Shaping a minibinder against a PadR domain

A tyrosine on one of the target's helices was the landmark of this site, with side chains from both contacting helices of the binder gathered around it. The target was the PadR N-terminal domain-containing transcription regulator from Eubacteriales incertae sedis, and the binder had 64 residues. Every structure and every effect on binding was computed, and none was measured.

The target sequence was: MVQERNNFKLGTVEMLVLSLLSQKDLYGYEISLLLKDLSAGSFVVPEGSLYPILYKLEDKKHITSHSVQIGKRRVRKYYHIEGTGIERLNQLLSEYRLIADSIELILAANLLDEKGD

The starting binder was: STEFEEAVRRFYFYLDDIVDHVPPEEVRETMQELLRNMQQLFPDDPDLTEKFREIVEEFLEEIA

Co-folded model of the target and the binder:
């Protein structure tokens, strides 16, 4: 269960990150907080898992980053979704919807429902 | 290469951001998890993943 849950969660994190960034530019810690807060604490992504996803997205040019100075020597890296990132988001949403619909069909199956129901 | 150098600079930036937010007692485990995940993302680029490992190991030695 733990192994399968981790795989399921990892598959959705990229989609959720892109969904948040499609609404506004965010920095990494802010993304982590939003995932947790918007899910009422059920979706917690450790920084060691979140930042590799951001790295992959930037490496693939789905997002870009820019730096903002927030103090004397402190710089904050904000992420911005690009057009290819929007396309990636739409692809991920489509795949998620297909899987979710398929799961619901299977869960709704009644193998004991024959002629009398 | 220029792509290699950019990838390495990006990694350093990500390390800095993590250190800025992660509680000090969790930094070591967070960096080890980061390294494992980065290695999985680039399975066909041993030069890059070896460089990431060197960077993380040097960082962990500095905070030891």
């Amino acid at each position: 269960m733990v192994q399968e849950r981790n795989n399921f969660k990892l598959g959705t994190v990229e989609m959720l990150v892109l969904s948040l960034l499609s609404q506004k530019d965010l920095y990494g810690y802010e993304i982590s907080l939003l995932l947790k807060d918007l899910s009422a604490g059920s979706f917690v992504v450790p920084e060691g898992s979140l930042y590799p996803i951001l790295y992959k997205l930037e490496d693939k040019k789905h997002i870009t980053s820019h730096s903002v100075q927030i103090g004397k020597r402190r710089v904050r890296k904000y992420y911005h979704i690009e057009g290819t990132g929007i396309e990636r988001l739409n692809q991920l949403l489509s795949e998620y919807r297909l899987i979710a619909d398929s799961i619901e069909l299977i869960l709704a199956a009644n193998l004991l429902d024959e002629k009398g129901d | 290469s220029t792509e290699f150098e950019e990838a390495v600079r990006r990694f350093y930036f990500y390390l800095d951001d993590i250190v800025d937010h992660v509680p000090p007692e969790e930094v070591r485990e967070t960096m080890q998890e980061l390294l494992r995940n980065m290695q999985q993302l680039f399975p066909d680029d041993p030069d890059l993943t070896e460089k990431f490992r060197e960077i993380v190991e040097e960082f962990l030695e500095e905070i030891a």

That tyrosine was the target's Tyr55, touched by the binder's Arg10, Tyr14, Met38 and Phe42. The binder's first helix also reached the target's Tyr29, Tyr51, Glu58, Arg74 and Lys77, while its second ran along Glu47, Gly48, Ser49, Pro52 and Lys56. Each trial made one mutation in the binder and compared it with the incumbent, the best design up to that point.

The first trial changed Leu34 to Lys, which greatly weakened the predicted association with the target. Leucine, on the second helix, had rested against the target's Pro52, and the lysine variant could not be placed reliably. A proline ring offers a charged amine nothing to pair with, which may explain the loss.

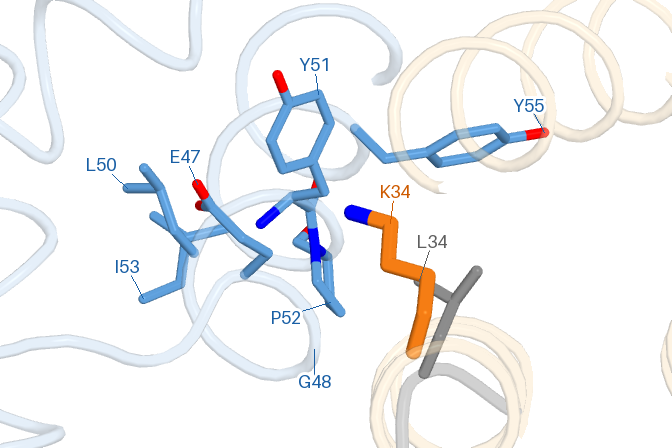
Leu34 to Lys, laid onto the incumbent's pose near the target's Gly48, Tyr51 and Pro52, with the old side chain gray, the new one orange and target residues blue. Only one of the repeated predictions is pictured each time, with dashes for its possible hydrogen bonds; a bond that most other predictions lack is treated as absent in the text.

The Phe42 to Tyr mutant was expected to bind less avidly than the incumbent. This loop residue had lain against the target's Tyr55. Tyrosine added only a hydroxyl, yet the variant's pose was uncertain, so its contacts could not tell us why.

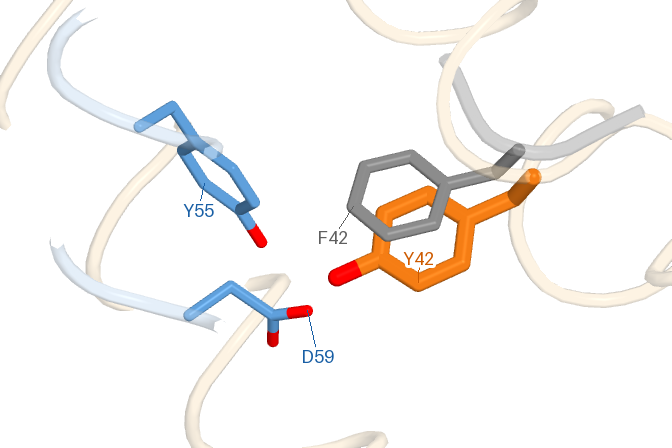
Phe42 to Tyr, overlaid on the incumbent's pose beside the target's Tyr55 and Asp59.

It seemed that Leu34 to Met left predicted affinity lower. Methionine kept the contact with the target's Pro52 and also reached Tyr51, so the contacts alone did not explain the decline. Perhaps a flexible, unbranched chain fitted less snugly than leucine.

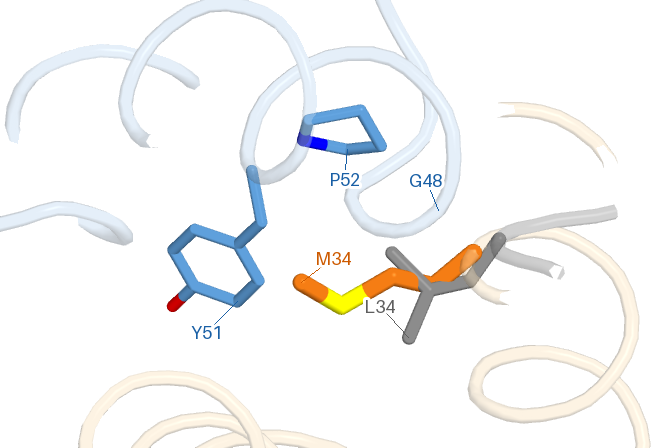
Leu34 to Met, with the target's Gly48, Tyr51 and Pro52.

The Leu34 to Phe variant appeared, in the model, to bind far less strongly than the incumbent. With a rigid ring replacing the leucine against the target's Pro52, no dependable pose emerged. Two hydrophobic replacements had now lost ground, suggesting that shape mattered here as well as greasiness.

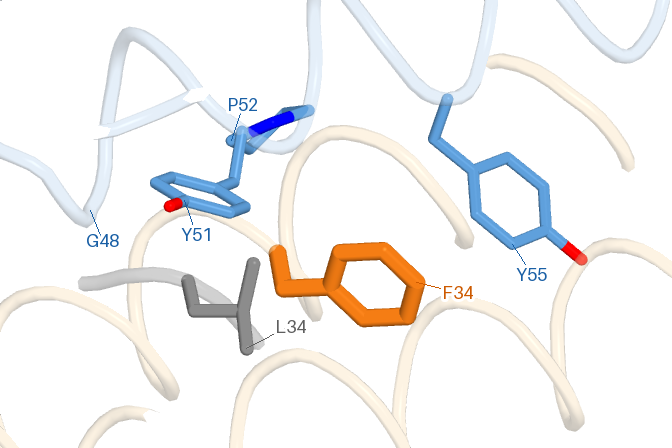
Leu34 to Phe, overlaid on the incumbent's pose near the target's Tyr51, Pro52 and Tyr55.

Relative to the incumbent, Ile18 to Lys sharply weakened the computed association. Isoleucine, on the first helix, had touched the target's Tyr51. The lysine variant had no convincing pose, although the target's Glu47 was a potential charge partner nearby. The lost hydrophobic packing probably counted for more.

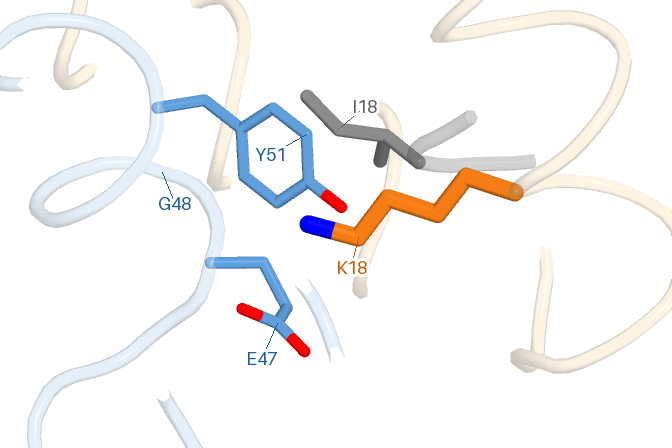
Ile18 to Lys, overlaid on the incumbent's pose near the target's Glu47, Gly48 and Tyr51.

The Leu41 to Tyr mutant was predicted to bind much less avidly. Leucine, late in the second helix, had fitted against the target's Pro52 and Lys56. The mutant's placement was unresolved, and a long aromatic side chain may simply have been too large there.

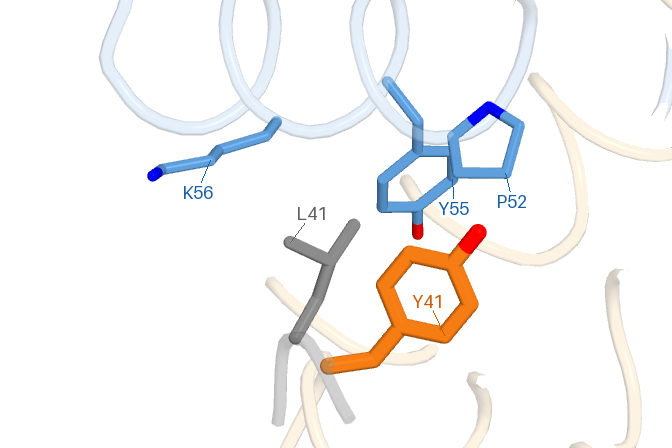
Leu41 to Tyr, overlaid on the incumbent's pose with the target's Pro52, Tyr55 and Lys56.

Ile18 to Gly seemed to leave modelled affinity far lower. It removed the side chain that had met the target's Tyr51, and no reliable complex was found. Glycine also tends to loosen helices, so the binder's own fold could have suffered.

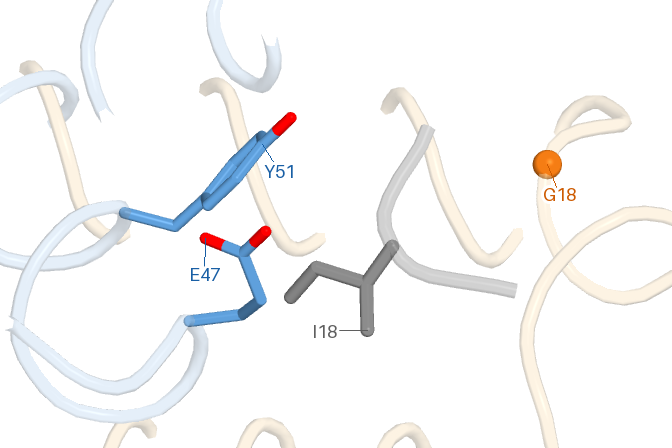
Ile18 to Gly, overlaid on the incumbent's pose beside the target's Glu47 and Tyr51.

The Asp17 to Asn variant looked to bind much less strongly in the prediction. Aspartate, on the first helix, had both touched the target's Tyr51 and hydrogen-bonded to it, whereas the variant lacked a trustworthy pose. The two residues are nearly the same size, which pointed to the carboxylate, a better acceptor for a tyrosine hydroxyl than a neutral amide.

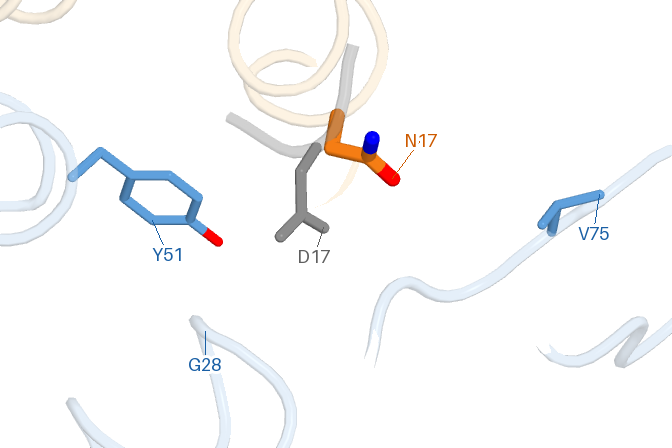
Asp17 to Asn, overlaid on the incumbent's pose with the target's Gly28, Tyr51 and Val75.

Compared with the incumbent, Glu33 to Leu strengthened the predicted association. Glutamate, on the second helix, had touched the target's Gly48 and hydrogen-bonded to Ser49. Leucine gave up that bond, kept Gly48 and gained Pro46. Covering this small nonpolar patch was apparently worth more than the polar contact, and the Leu33 design became the incumbent.

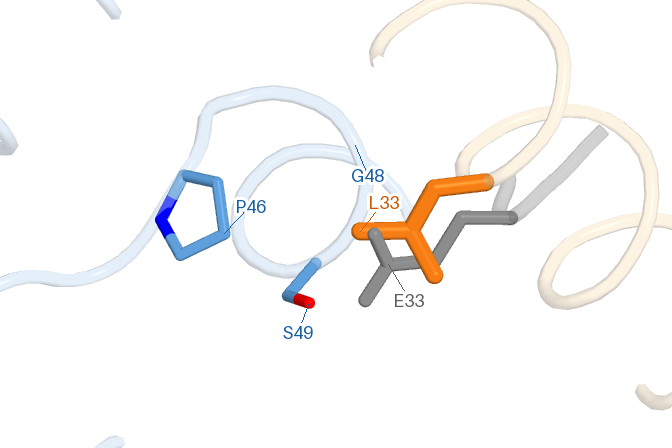
Glu33 to Leu, with the target's Pro46, Gly48 and Ser49.

The Ile18 to Asn mutant was expected to bind far less avidly than this new incumbent, and its pose was uncertain. By now isoleucine only grazed the target's Glu47, so direct contact hardly explained the result. Since lysine, glycine and asparagine had all fared badly, Ile18 may have been supporting the binder's own packing.

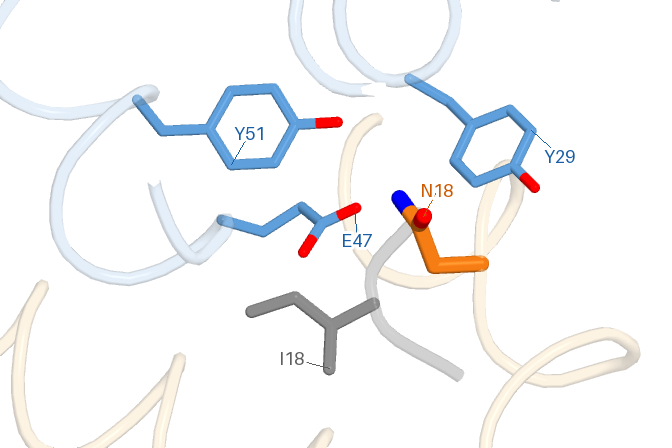
Ile18 to Asn, overlaid on the incumbent's pose near the target's Tyr29, Glu47 and Tyr51.

Asn37 to Arg appeared to leave computed affinity much lower. From the second helix, asparagine had hydrogen-bonded to the backbone of the target's Gly48 and leaned on Pro52. The arginine variant could not be positioned with confidence. A backbone partner demands exact reach, and arginine was probably too long.

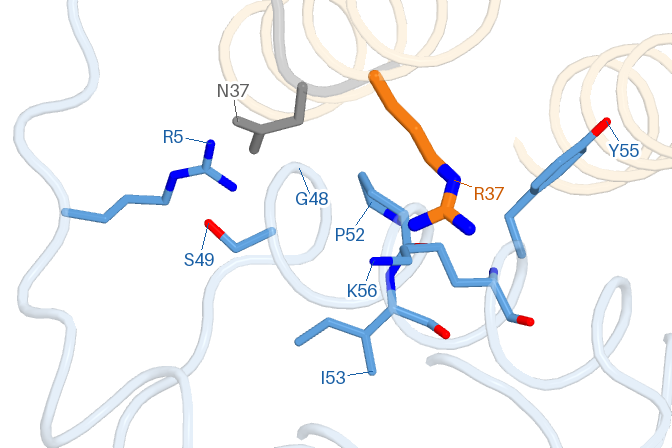
Asn37 to Arg, overlaid on the incumbent's pose near the target's Gly48, Ser49, Pro52 and Lys56.

The Phe42 to Glu variant seemed, by the calculation, to bind far less strongly. It exchanged the ring that had met the target's Tyr55 for a carboxylate, and no credible pose resulted. This contact presumably needed a nonpolar surface.

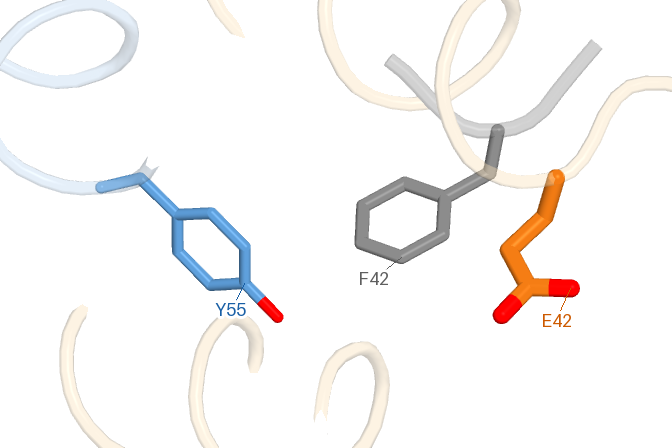
Phe42 to Glu, overlaid on the incumbent's pose beside the target's Tyr55.

Phe42 to Tyr, tried now alongside Leu33, greatly weakened the modelled association. Tyrosine kept phenylalanine's packing against the target's Tyr55 and added a hydrogen bond to it, but the binder's Arg10 came close to the target's similarly charged Lys77. That repulsion may have contributed, though it could not by itself account for tyrosine losing in both backgrounds. An extra hydrogen bond was no guarantee of improvement.

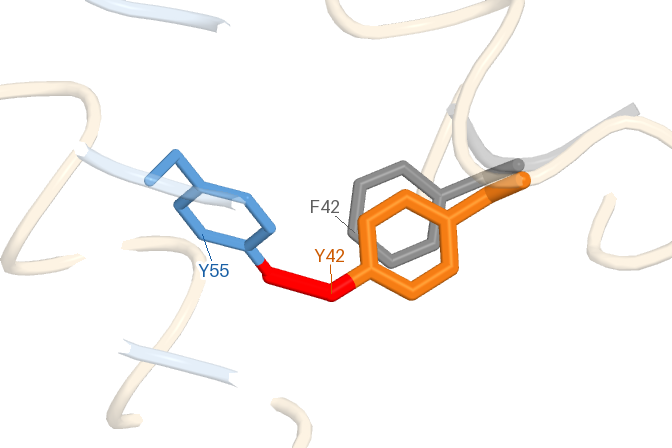
Phe42 to Tyr, with the target's Tyr55.

The Asp17 to Tyr mutant was predicted to bind much less avidly than the incumbent. A bulky ring replaced the acid that had bonded to the target's Tyr51, and the pose became unreliable. As with asparagine, losing the carboxylate was a plausible cause, perhaps compounded here by crowding.

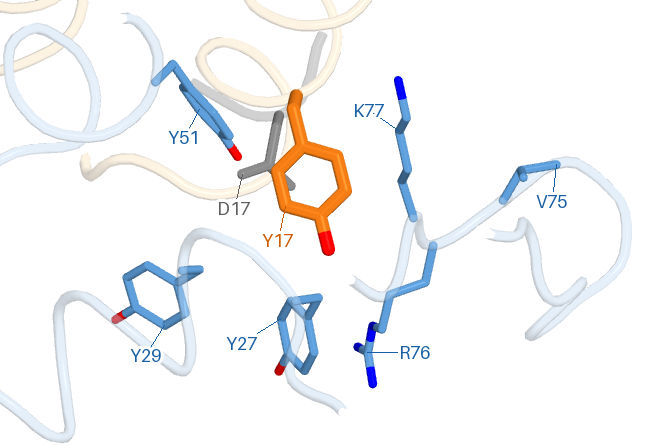
Asp17 to Tyr, with the target's Tyr27, Tyr29, Tyr51 and Lys77.

It seemed that Leu33 to Val left expected affinity lower. Valine still touched the target's Gly48 but no longer reached Pro46. Like glutamate, it missed the proline, which supported the idea that leucine's advantage lay in that contact.

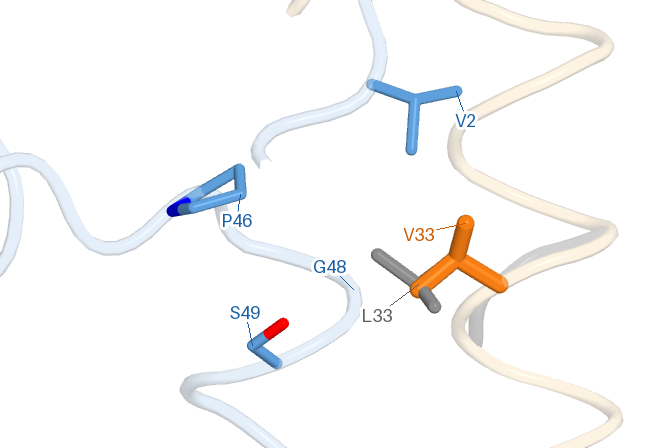
Leu33 to Val, with the target's Pro46, Gly48 and Ser49.

The Arg10 to Lys variant appeared to bind more strongly than the incumbent in the prediction. On the first helix, arginine had packed against the target's Tyr55 and Glu58 and formed a salt bridge with the latter. Lysine kept the bridge and the Tyr55 contact but no longer packed against Glu58. Nothing in those contacts explained the gain, although a slimmer cation may have been easier to accommodate. Lys10 joined Leu33 in the incumbent.

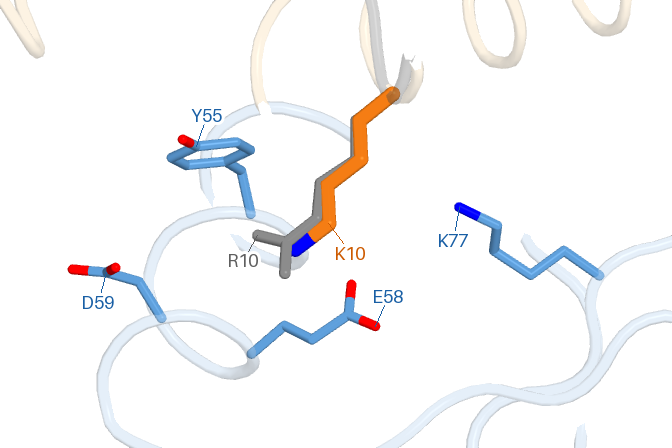
Arg10 to Lys, with the target's Tyr55, Glu58 and Lys77.

Relative to that design, His21 to Phe severely weakened the predicted association. Histidine, on the first helix, had touched the target's Tyr29. Phenylalanine added Tyr27 and Arg76, but the binder shifted. Its Lys10, Asn37 and Phe42 made new contacts with the target's Glu58, Ser49 and Lys56, respectively, while its Phe13 lost Lys77 and its Leu41 lost Tyr55. The larger ring seemingly gained local contacts at the expense of the overall fit.

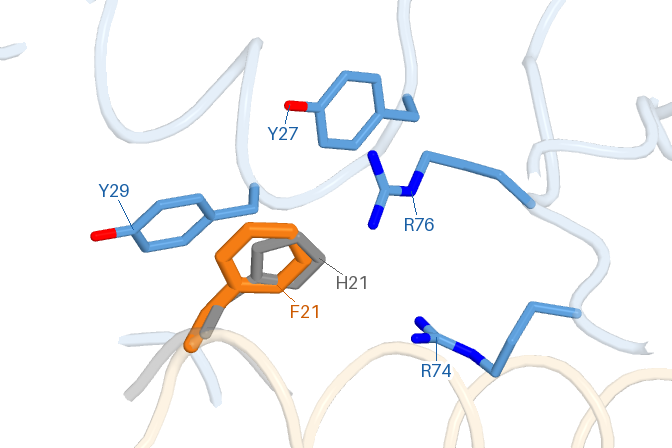
His21 to Phe, with the target's Tyr27, Tyr29, Arg74 and Arg76.

The best design overall therefore carried Glu33 to Leu and Arg10 to Lys. It was predicted to bind far better than the starting design, with a confidently modelled interface.

Its sequence was: STEFEEAVRKFYFYLDDIVDHVPPEEVRETMQLLLRNMQQLFPDDPDLTEKFREIVEEFLEEIA

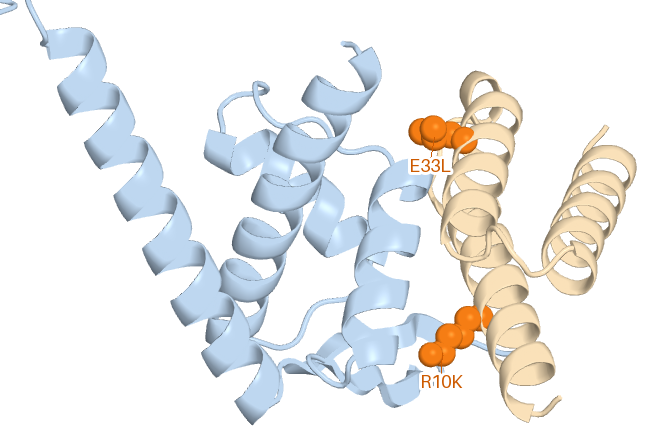
The whole final complex, with the target pale blue, the binder pale orange and the side chains that differ from the start as orange spheres.

What, then, did this target want? The predictions favored closely fitted nonpolar side chains along its Pro46, Gly48, Pro52 and Tyr55: leucine at binder positions 33, 34 and 41, and phenylalanine at 42. Among polar contacts they favored Asp17 for the target's Tyr51, Asn37 for the Gly48 backbone, and lysine over arginine at 10 for Glu58. They also preferred the binder's His21 beside the target's Tyr29, and Ile18, possibly as internal support. The binder's Tyr14 and Met38 packed against the central Tyr55, and its Asp20 paired with the target's Arg74, but these were never varied.

The predictions argued against charges at binder positions 18, 34 and 42, larger rings at 21, aromatics at 17, 34 and 41, a long cation at 37, a shortened chain at 33 and a hydroxyl at 42. Throughout, they favored the side chain that fitted its place, even over one that made more contacts.